Side-chain replacements in a minibinder against a GSKIP domain-containing protein

The site on this GSKIP domain-containing protein from Ceratobasidiaceae posed a problem of mixed chemistry. Glutamates and aspartates were spread across one part of it, while a helix in another part displayed leucine, valine and alanine among mostly basic residues. A 77-residue helical minibinder had to accommodate both surfaces with a single fold.

Target sequence: MDPPSLENELVLSLKELSYGVKSSQVLTNGPLAGSKGAPPMATIVMPDDVGITVQVSEKGWQVCDPISHVAAPRRFETLDDLLTEYNAEYAKQRQDALMQKLLAVAAEREPIE

Starting binder sequence: MSEVSKEELLEELIERARKKILENLPPDLAEIVEKMPPEEHEKIYQYYLLGMSIESLMFYIRRYARKKAEEEAKRRQ

Predicted complex (target, then binder):
């Protein structure tokens, strides 16, 4: 089984976590874009309007400087972990989403109609 | 009607997620997930419930396996 591309991981993660962010955009151009196999990057507008720049590599996810695109050294295993750590409103949205799933299960057990 | 505790509802939700994940993973990755400790299982099930696809979970699982293999290699040195 071939390893999936990091570009696909970026796009999928942004789509799948859209419930917890206001917007996102894949970066196709930047100071480090295209050089030495630069990692895929994106900007994300968080629910509290804070912007964050991220990248993904084989060793995981990192926050990047929004201007230089230099990655901070701390790595996360998923974008979900990174956003939970860096943004309290995202973490709240995440918890609310899990509660909604729980409530949906409860509704299935109750008589319908 | 409200006799079912929130713990029981959570357990059912987790079990549904577990079945979906294991049914849809390639066998080699499913084996890795089954060998994970309970705290990693909880993380994976939450990721799936929050909307991460099987394909996205495969990225995580492969990264997890590589990390564990590196840790074991260092421990043997």
């Amino acid at each position: 089984m071939d390893p999936p591309s990091l570009e696909n991981e970026l796009v999928l993660s942004l789509k799948e976590l859209s419930y917890g962010v206001k917007s996102s955009q894949v970066l196709t151009n930047g100071p480090l874009a295209g050089s030495k196999g630069a990692p895929p990057m994106a900007t994300i507008v968080m629910p509290d309007d804070v912007g964050i720049t991220v990248q993904v590599s084989e060793k995981g996810w990192q926050v990047c400087d929004p201007i230089s695109h230099v990655a901070a050294p701390r790595r996360f295993e998923t974008l979900d972990d990174l956003l939970t750590e860096y943004n309290a409103e995202y973490a709240k949205q995440r918890q609310d989403a899990l509660m909604q799933k729980l409530l949906a299960v409860a509704a299935e057990r109750e008589p319908i109609e | 009607m409200s006799e079912v505790s929130k713990e029981e509802l959570l357990e059912e939700l987790i079990e549904r997620a577990r079945k979906k994940i294991l049914e849809n993973l390639p066998p080699d990755l499913a084996e890795i997930v089954e060998k994970m400790p309970p705290e990693e299982h909880e993380k994976i099930y939450q990721y799936y419930l929050l909307g991460m696809s099987i394909e996205s979970l495969m990225f995580y699982i492969r990264r997890y396996a590589r990390k564990k293999a590196e840790e074991e290699a260092k421990r043997r040195q």

All structures and outcomes described here were computed predictions of the interface, and none was measured. Each mutant was built from the running best, initially the starting design, and compared with it. Replacements and numbered positions always refer to the binder, and target residues are identified as such.

The first mutant combined L to M at position 50 with S to Q at position 56. Binder L50 had rested against target Y19, R94, A97 and L98, and binder S56 had hydrogen-bonded to target E16. If these replacements went ahead, the running best was predicted to remain the better binder. M50 no longer reached target Y19, and Q56 traded target E16 for L12 and S13. Binder Q46 also lost its contacts with target R94 and L98, so disturbance at either site could have been responsible.

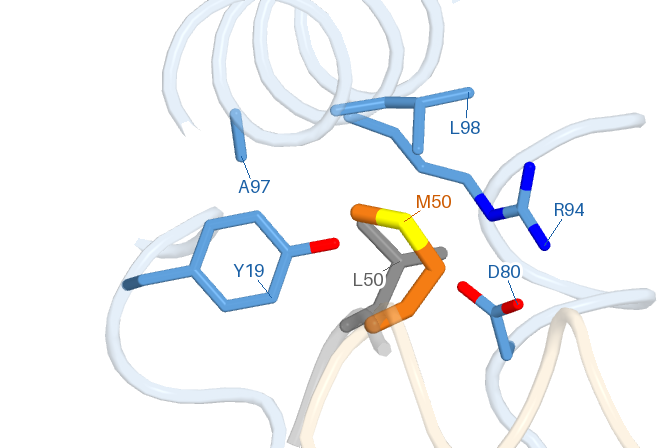
L to M at position 50 is shown with target Y19, R94, A97 and L98, with the old side chain in gray, the new one in orange and target residues in blue. The close-ups each come from a single predicted structure, whose polar contacts are dashed; the text counts only contacts that most of the models share.

The next mutant carried E to L at position 12 and S to D at position 56. Binder E12 had formed a salt bridge with target R109, while S56 had bonded to target E16. What the pair did, in the prediction, was reduce binding. Binder L12 lay against target V105 and R109 without the salt bridge. D56 hydrogen-bonded to target S13 but put a negative charge near target E9 and E16, a probable source of repulsion.

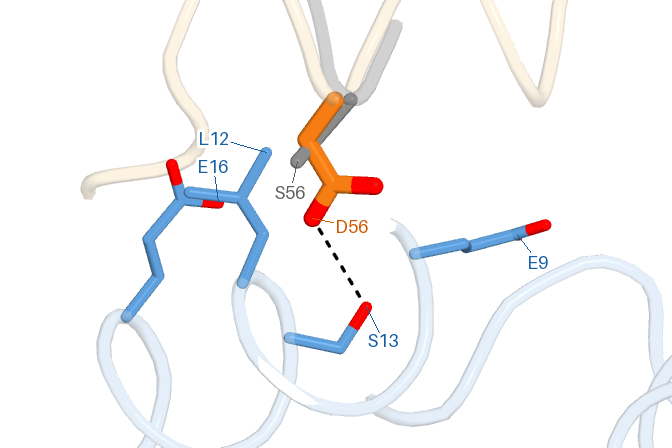
S to D at position 56 is shown with target E9, L12, S13 and E16.

In a binder loop, G to R at position 51 accompanied S to H at position 53. G51 had only grazed target E16, whereas S53 had held it through backbone and side-chain hydrogen bonds. Should both be made, recognition of the target was expected to deteriorate sharply. H53 kept only the backbone bond of the two, R51 sat near the like charge of target K101, and binder Y47 lost its bond to target D81. Repulsion and lost hydrogen bonds may both have contributed.

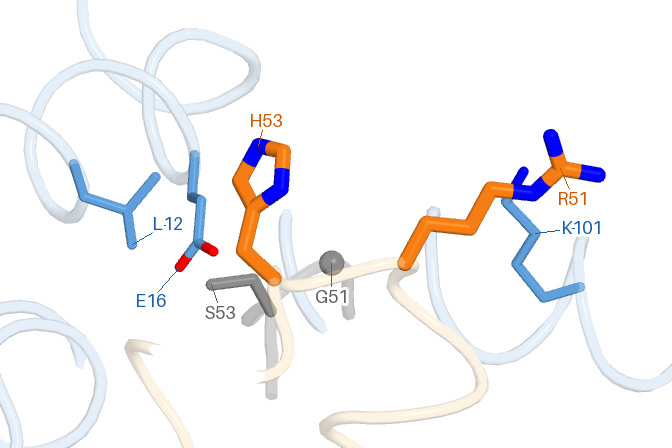
S to H at position 53 and G to R at position 51 are shown with target L12, E16 and K101.

Another mutant joined P to F at position 26, F to L at position 59 and K to I at position 67. P26 had made no lasting target contact, F59 had covered target P4, S5 and E9, and K67 had paired with target E77. Once these were introduced, the modelled interaction weakened greatly. The binder could not be placed reliably on the target, so no new contacts were available to explain the result.

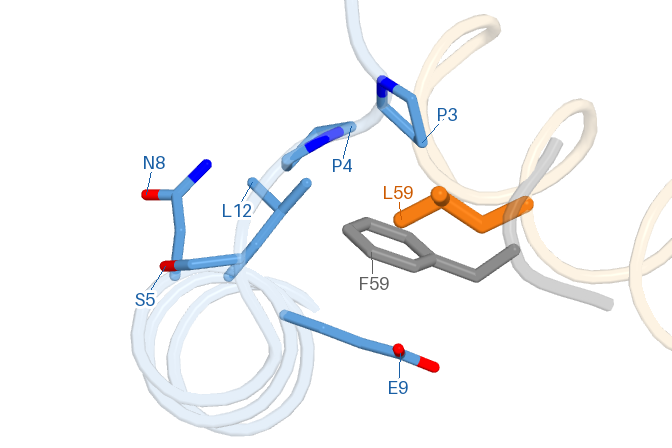
F to L at position 59 is shown with target P4, S5, E9 and their neighbors.

Y to R at position 47 was combined with L to F at position 50 and S to L at position 56. Y47 had touched target T78 and D80 and hydrogen-bonded to D81, L50 had sat among target Y19, R94, A97 and L98, and S56 had bonded to target E16. If this set went ahead, the running best was expected to stay the stronger binder. R47 formed salt bridges with target E77 and D81, but F50 lost target Y19 and A97, and L56 could not hydrogen-bond to target E16. The new charge pairs apparently failed to offset those losses.

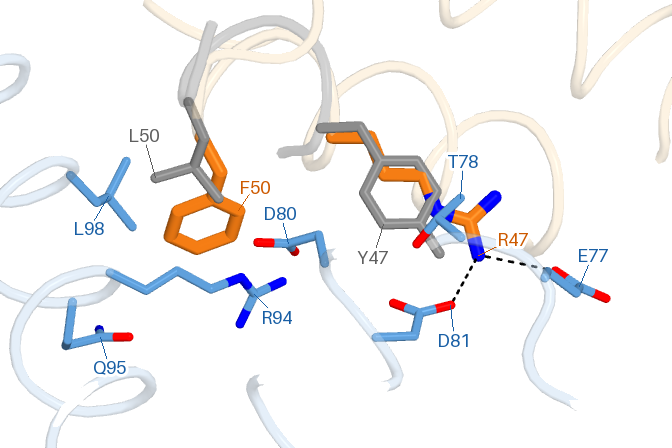
L to F at position 50 and Y to R at position 47 are shown with target E77, T78, D81, R94 and L98.

The following mutant had G to K at position 51, S to Y at position 53 and R to Y at position 63. G51 had bordered target E16, and S53 had bonded to it. R63 had formed a salt bridge with target E9, touched G60 and hydrogen-bonded to the target backbone at S57, E58 and E77. What these replacements did was reduce predicted binding severely. No dependable arrangement of the complex emerged. Removing polar contacts at two sites was a plausible cause, though the individual effects could not be separated.

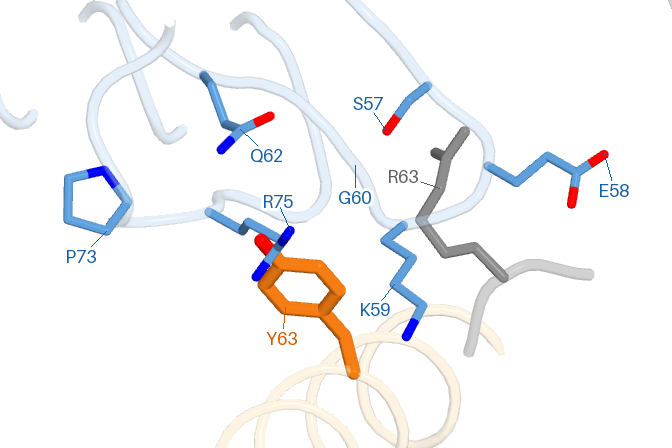
R to Y at position 63 is superimposed on the running best's pose, with target S57, E58, K59 and G60.

In the binder's first helix, L to I at position 9 came with L to V at position 13. L9 had contacted target A106 and R109, and L13 had contacted target K101 and V105. Should these be made, recognition was predicted to continue essentially unaltered. Both new side chains met target L102 and V105, and I9 also reached A106, suggesting that this nonpolar patch accepted several aliphatic shapes. The pair was not carried forward.

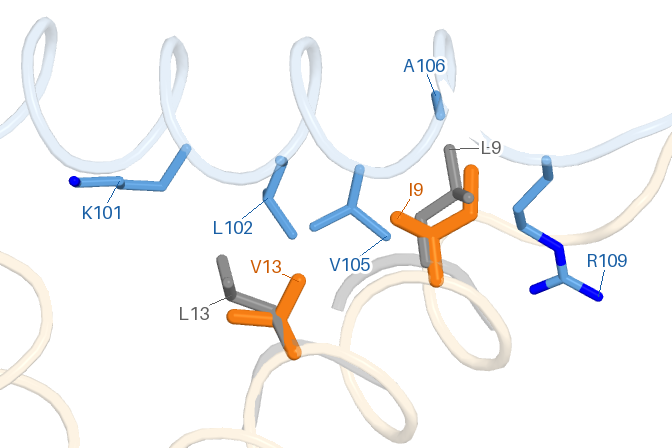
L to I at position 9 and L to V at position 13 are shown with target K101, L102, V105, A106 and R109.

R to A at position 63 was paired with K to R at position 67. R63 had linked target E9 to backbone groups in the target's loops, and K67 had formed a salt bridge with target E77. Once both were introduced, the computed interaction weakened. R67 preserved its salt bridge, whereas A63 made no persistent contact, which pointed to the loss of the R63 network as the likelier cause.

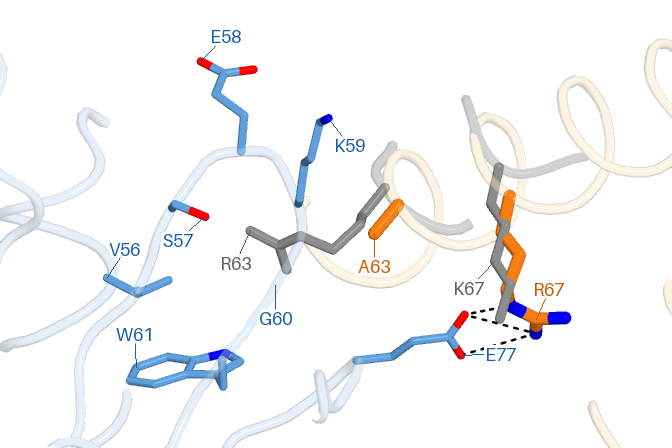
R to A at position 63 and K to R at position 67 are shown with target S57, E58, G60 and E77.

Next came L to I at position 13 and Q to N at position 46. L13 had lain against target K101 and V105, while Q46 had hydrogen-bonded to target R94 and touched L98. If these went ahead, the running best was predicted to be roughly matched, and it stayed in place. I13 contacted target L102 and V105, and the shorter N46 scarcely reached either former partner. The bond to target R94 therefore seemed to contribute little.

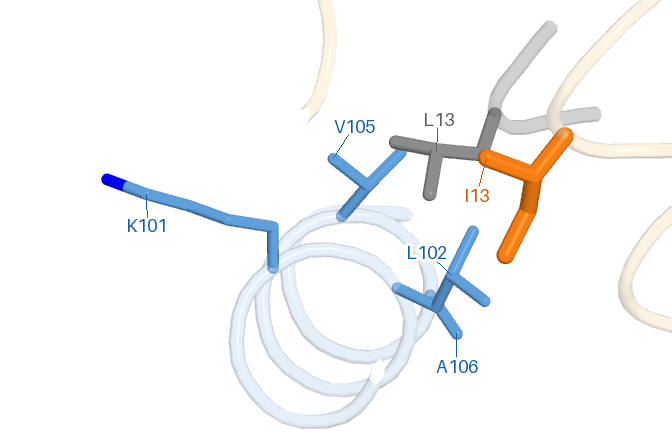
L to I at position 13 is shown with target K101, L102, V105 and A106.

Q to A at position 46 was then made with M to Q at position 58. Q46 had engaged target R94 and L98, and M58 had lacked a regular target partner. What the pair did was leave predicted binding much as it was, and neither replacement was kept. A46 made only marginal contact, Q58 stayed off the interface, and binder R63 lost its bond to the backbone of target E77. The glutamine at position 46 again appeared dispensable.

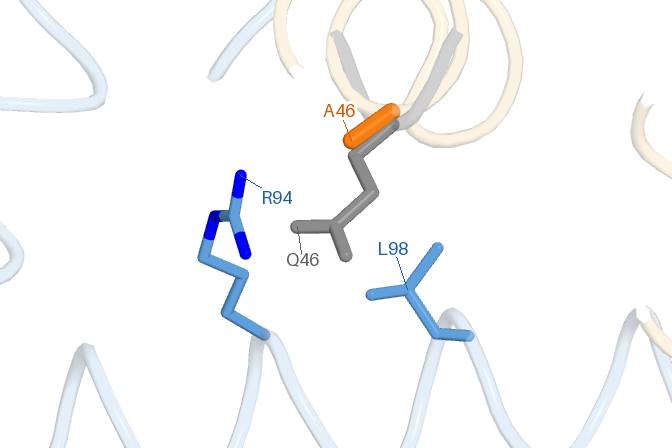
Q to A at position 46 is shown with target R94 and L98.

A further mutant combined L to V at position 49, E to I at position 55 and S to T at position 56. L49 had brushed target L98 and K101, E55 had rested on target L12, and S56 had bonded to target E16. Should all three be made, recognition was expected to improve, and this mutant became the running best. V49 settled against target K101, I55 spanned target P4 and L12, T56 kept the bond to target E16, and binder M52 gained contact with target T78. Isoleucine plausibly suited its nonpolar partners and removed a negative charge near an acidic surface, but no replacement was tested alone.

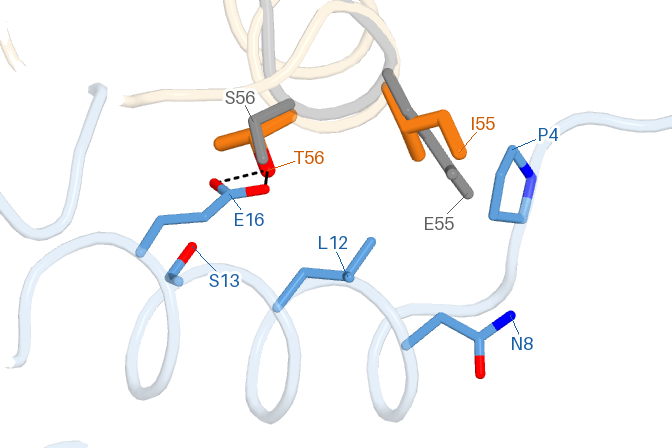
S to T at position 56 and E to I at position 55 are shown with target P4, L12, S13 and E16.

On that background, M to S at position 1 accompanied Y to K at position 47. Binder M1 had no stable target contact, while Y47 had lain over target T78, D80 and D81, hydrogen-bonding to the last. Once these were introduced, the modelled interaction strengthened, and both were carried forward. K47 hydrogen-bonded to target T78 and formed salt bridges with D80 and D81, despite the nearby positive charge of target R94. Binder R66 gained a bond to the backbone of target E58, while binder K43 lost its bridge to target D81. Because S1 remained off the interface, the lysine was the likelier contributor.

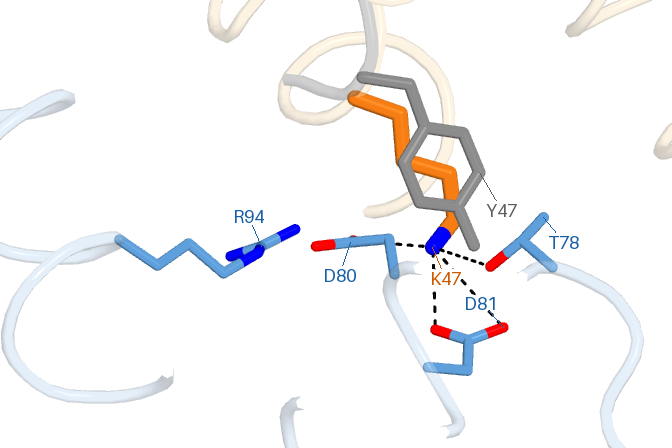
Y to K at position 47 is shown with target T78, D80, D81 and R94.

The next mutant carried G to Y at position 51, T to R at position 56 and Y to I at position 60. G51 had skirted target E16, T56 had bonded to it, and Y60 had covered target E77 and T78. If these went ahead, the running best was predicted to be the better binder by a wide margin. R56 formed salt bridges with target E9 and E16, and Y51 met target E16 and L17, but I60 retained only target T78. Binder S53 lost its backbone bond to target E16, and K47 its bond to target T78. The larger residues may have displaced the loop around position 53.

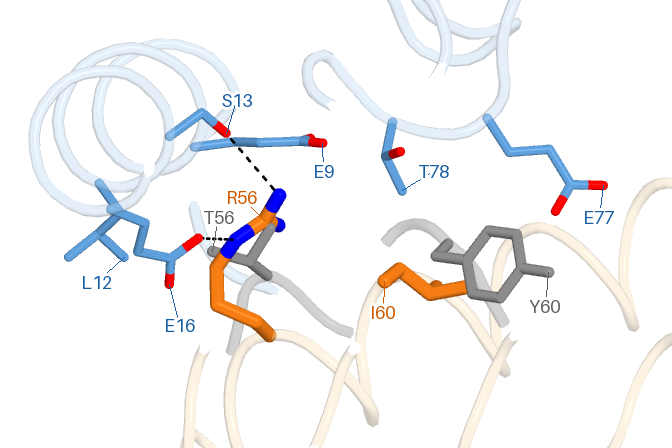
T to R at position 56 and Y to I at position 60 are shown with target E9, E16, E77 and T78.

L to Q at position 13 was combined with K to E at position 47. L13 had contacted target K101, L102 and V105, and K47 had engaged target T78, D80 and D81. What the pair did, as computed, was leave binding about the same, so the running best was retained. Q13 touched only target V105. E47 lay near the two target aspartates but paired with target R94, while binder K43 regained its bridge to target D81. This exchange of partners may have compensated for the charge reversal.

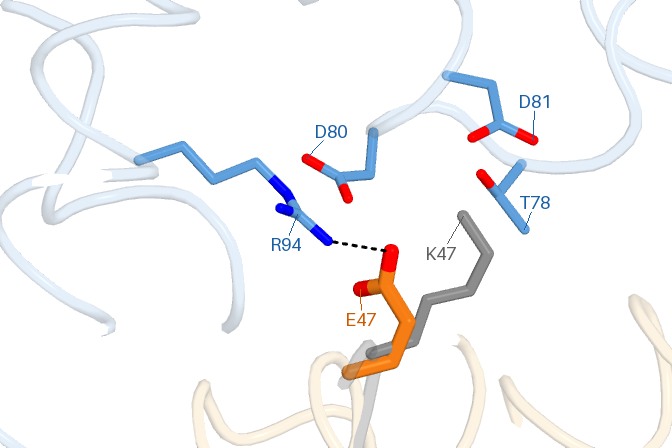
K to E at position 47 is shown with target T78, D80, D81 and R94.

The same sites then received L to F at position 13 and K to R at position 47. L13 had again rested on target K101, L102 and V105, and K47 had bonded to target T78 and both aspartates. Should these be made, recognition was predicted to deteriorate markedly. R47 kept the bridge to target D81 and stayed near target R94, but lost T78 and D80. F13 lost target K101, and binder R16 lost its bridge to target E108, although that bridge had also broken in the preceding mutant. Poor accommodation of one or both larger side chains was a possible explanation.

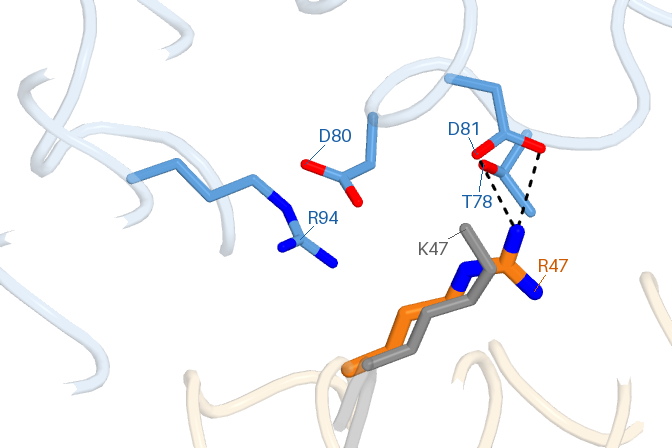
K to R at position 47 is shown with target T78, D80, D81 and R94.

Q to L at position 46 was paired with K to R at position 67. Q46 had bonded to target R94 and touched L98, while K67 by now made only glancing contact with target E77. Once both were introduced, the predicted interaction strengthened, and the mutant became the running best. L46 lay against target L98, R67 rested on target E77 and formed a salt bridge with it, and binder L9 gained target L102. A better nonpolar match at position 46 and a firmer charge pair at position 67 could each have helped.

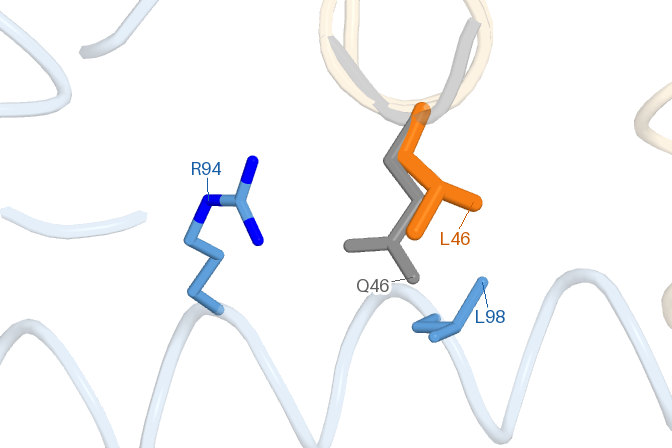
Q to L at position 46 is shown with target R94 and L98.

Another mutant had K to A at position 47 and F to W at position 59. K47 had held target T78, D80 and D81, and F59 had fitted against target P4, S5, L6 and E9. If these went ahead, the running best was expected to remain the better binder. A47 only grazed target R94, and W59 kept only target E9. Alanine offered no substitute for the polar contacts, and the indole was perhaps too large for the space that phenylalanine had occupied.

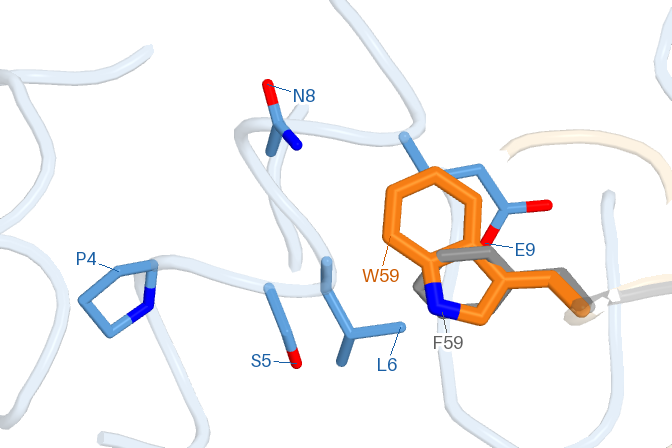
F to W at position 59 is shown with target P4, S5, L6 and E9.

V to L at position 49 and R to K at position 67 restored two starting residues. V49 had contacted target K101, and R67 had both lain against and paired with target E77. What the reversions did was reduce predicted binding. L49 hardly reached target K101, K67 kept the salt bridge without the accompanying packing, and binder F59 lost target L6. Close fit thus seemed to matter even when charge and polarity were conserved.

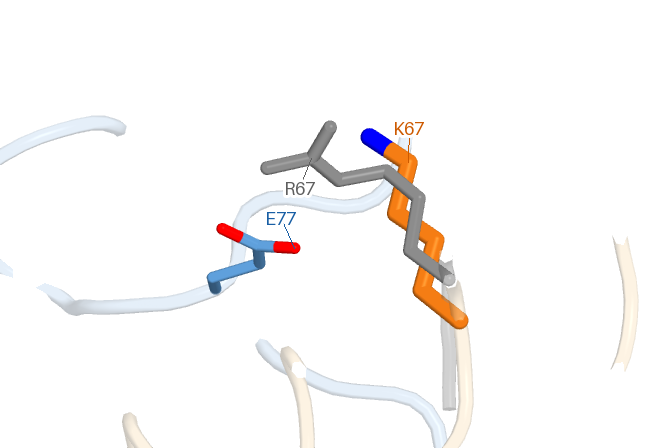
R to K at position 67 is shown with target E77.

The best design overall was the mutant that introduced L46 and R67, which also inherited S1, K47, V49, I55 and T56. It was predicted to bind far better than the starting design, and its interface was modelled with confidence.

Final binder sequence: SSEVSKEELLEELIERARKKILENLPPDLAEIVEKMPPEEHEKIYLKYVLGMSIITLMFYIRRYARRKAEEEAKRRQ

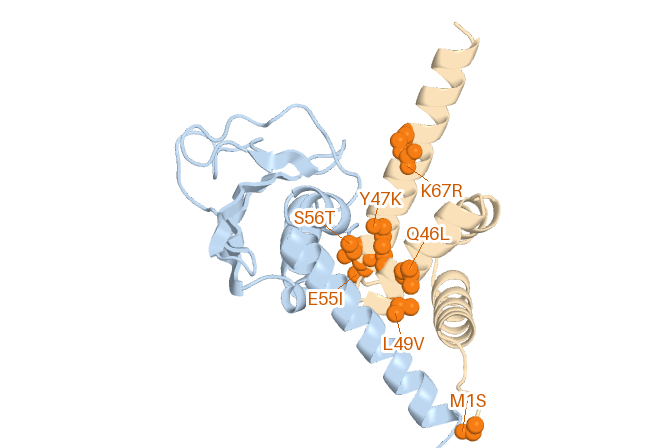
The final complex is shown with the target in pale blue, the binder in pale orange and the side chains that differ from the start as orange spheres.

Taken together, the predictions favored aliphatic side chains along the target helix running from R94 to R109. Binder L9, L10 and L13 covered the patch around target L102 and V105, L46 and L50 met target L98, and V49 met target K101. Positions 9, 13 and 46 tolerated several residues of similar or smaller size. Near the target's amino terminus, the favored design placed isoleucine at position 55 and phenylalanine at position 59, while Y60 covered target E77 and T78.

Against the acidic surface, the predictions favored small hydroxyl residues at positions 53 and 56 for target E16, arginine at position 63 for target E9 and the nearby loop backbone, and arginine at position 67 for target E77. Lysine was favored at position 47 for target T78, D80 and D81, although a mutant with glutamate paired to target R94 did about as well. They disfavored mutants that replaced G51, L50, F59 or R63, put bulky residues at position 53, put large or charged residues at position 56, or placed arginine or alanine at position 47. Because replacements were always made in groups, these preferences remained inferences, but added salt bridges did not rescue predicted binding in mutants that lost surrounding packing and hydrogen bonds.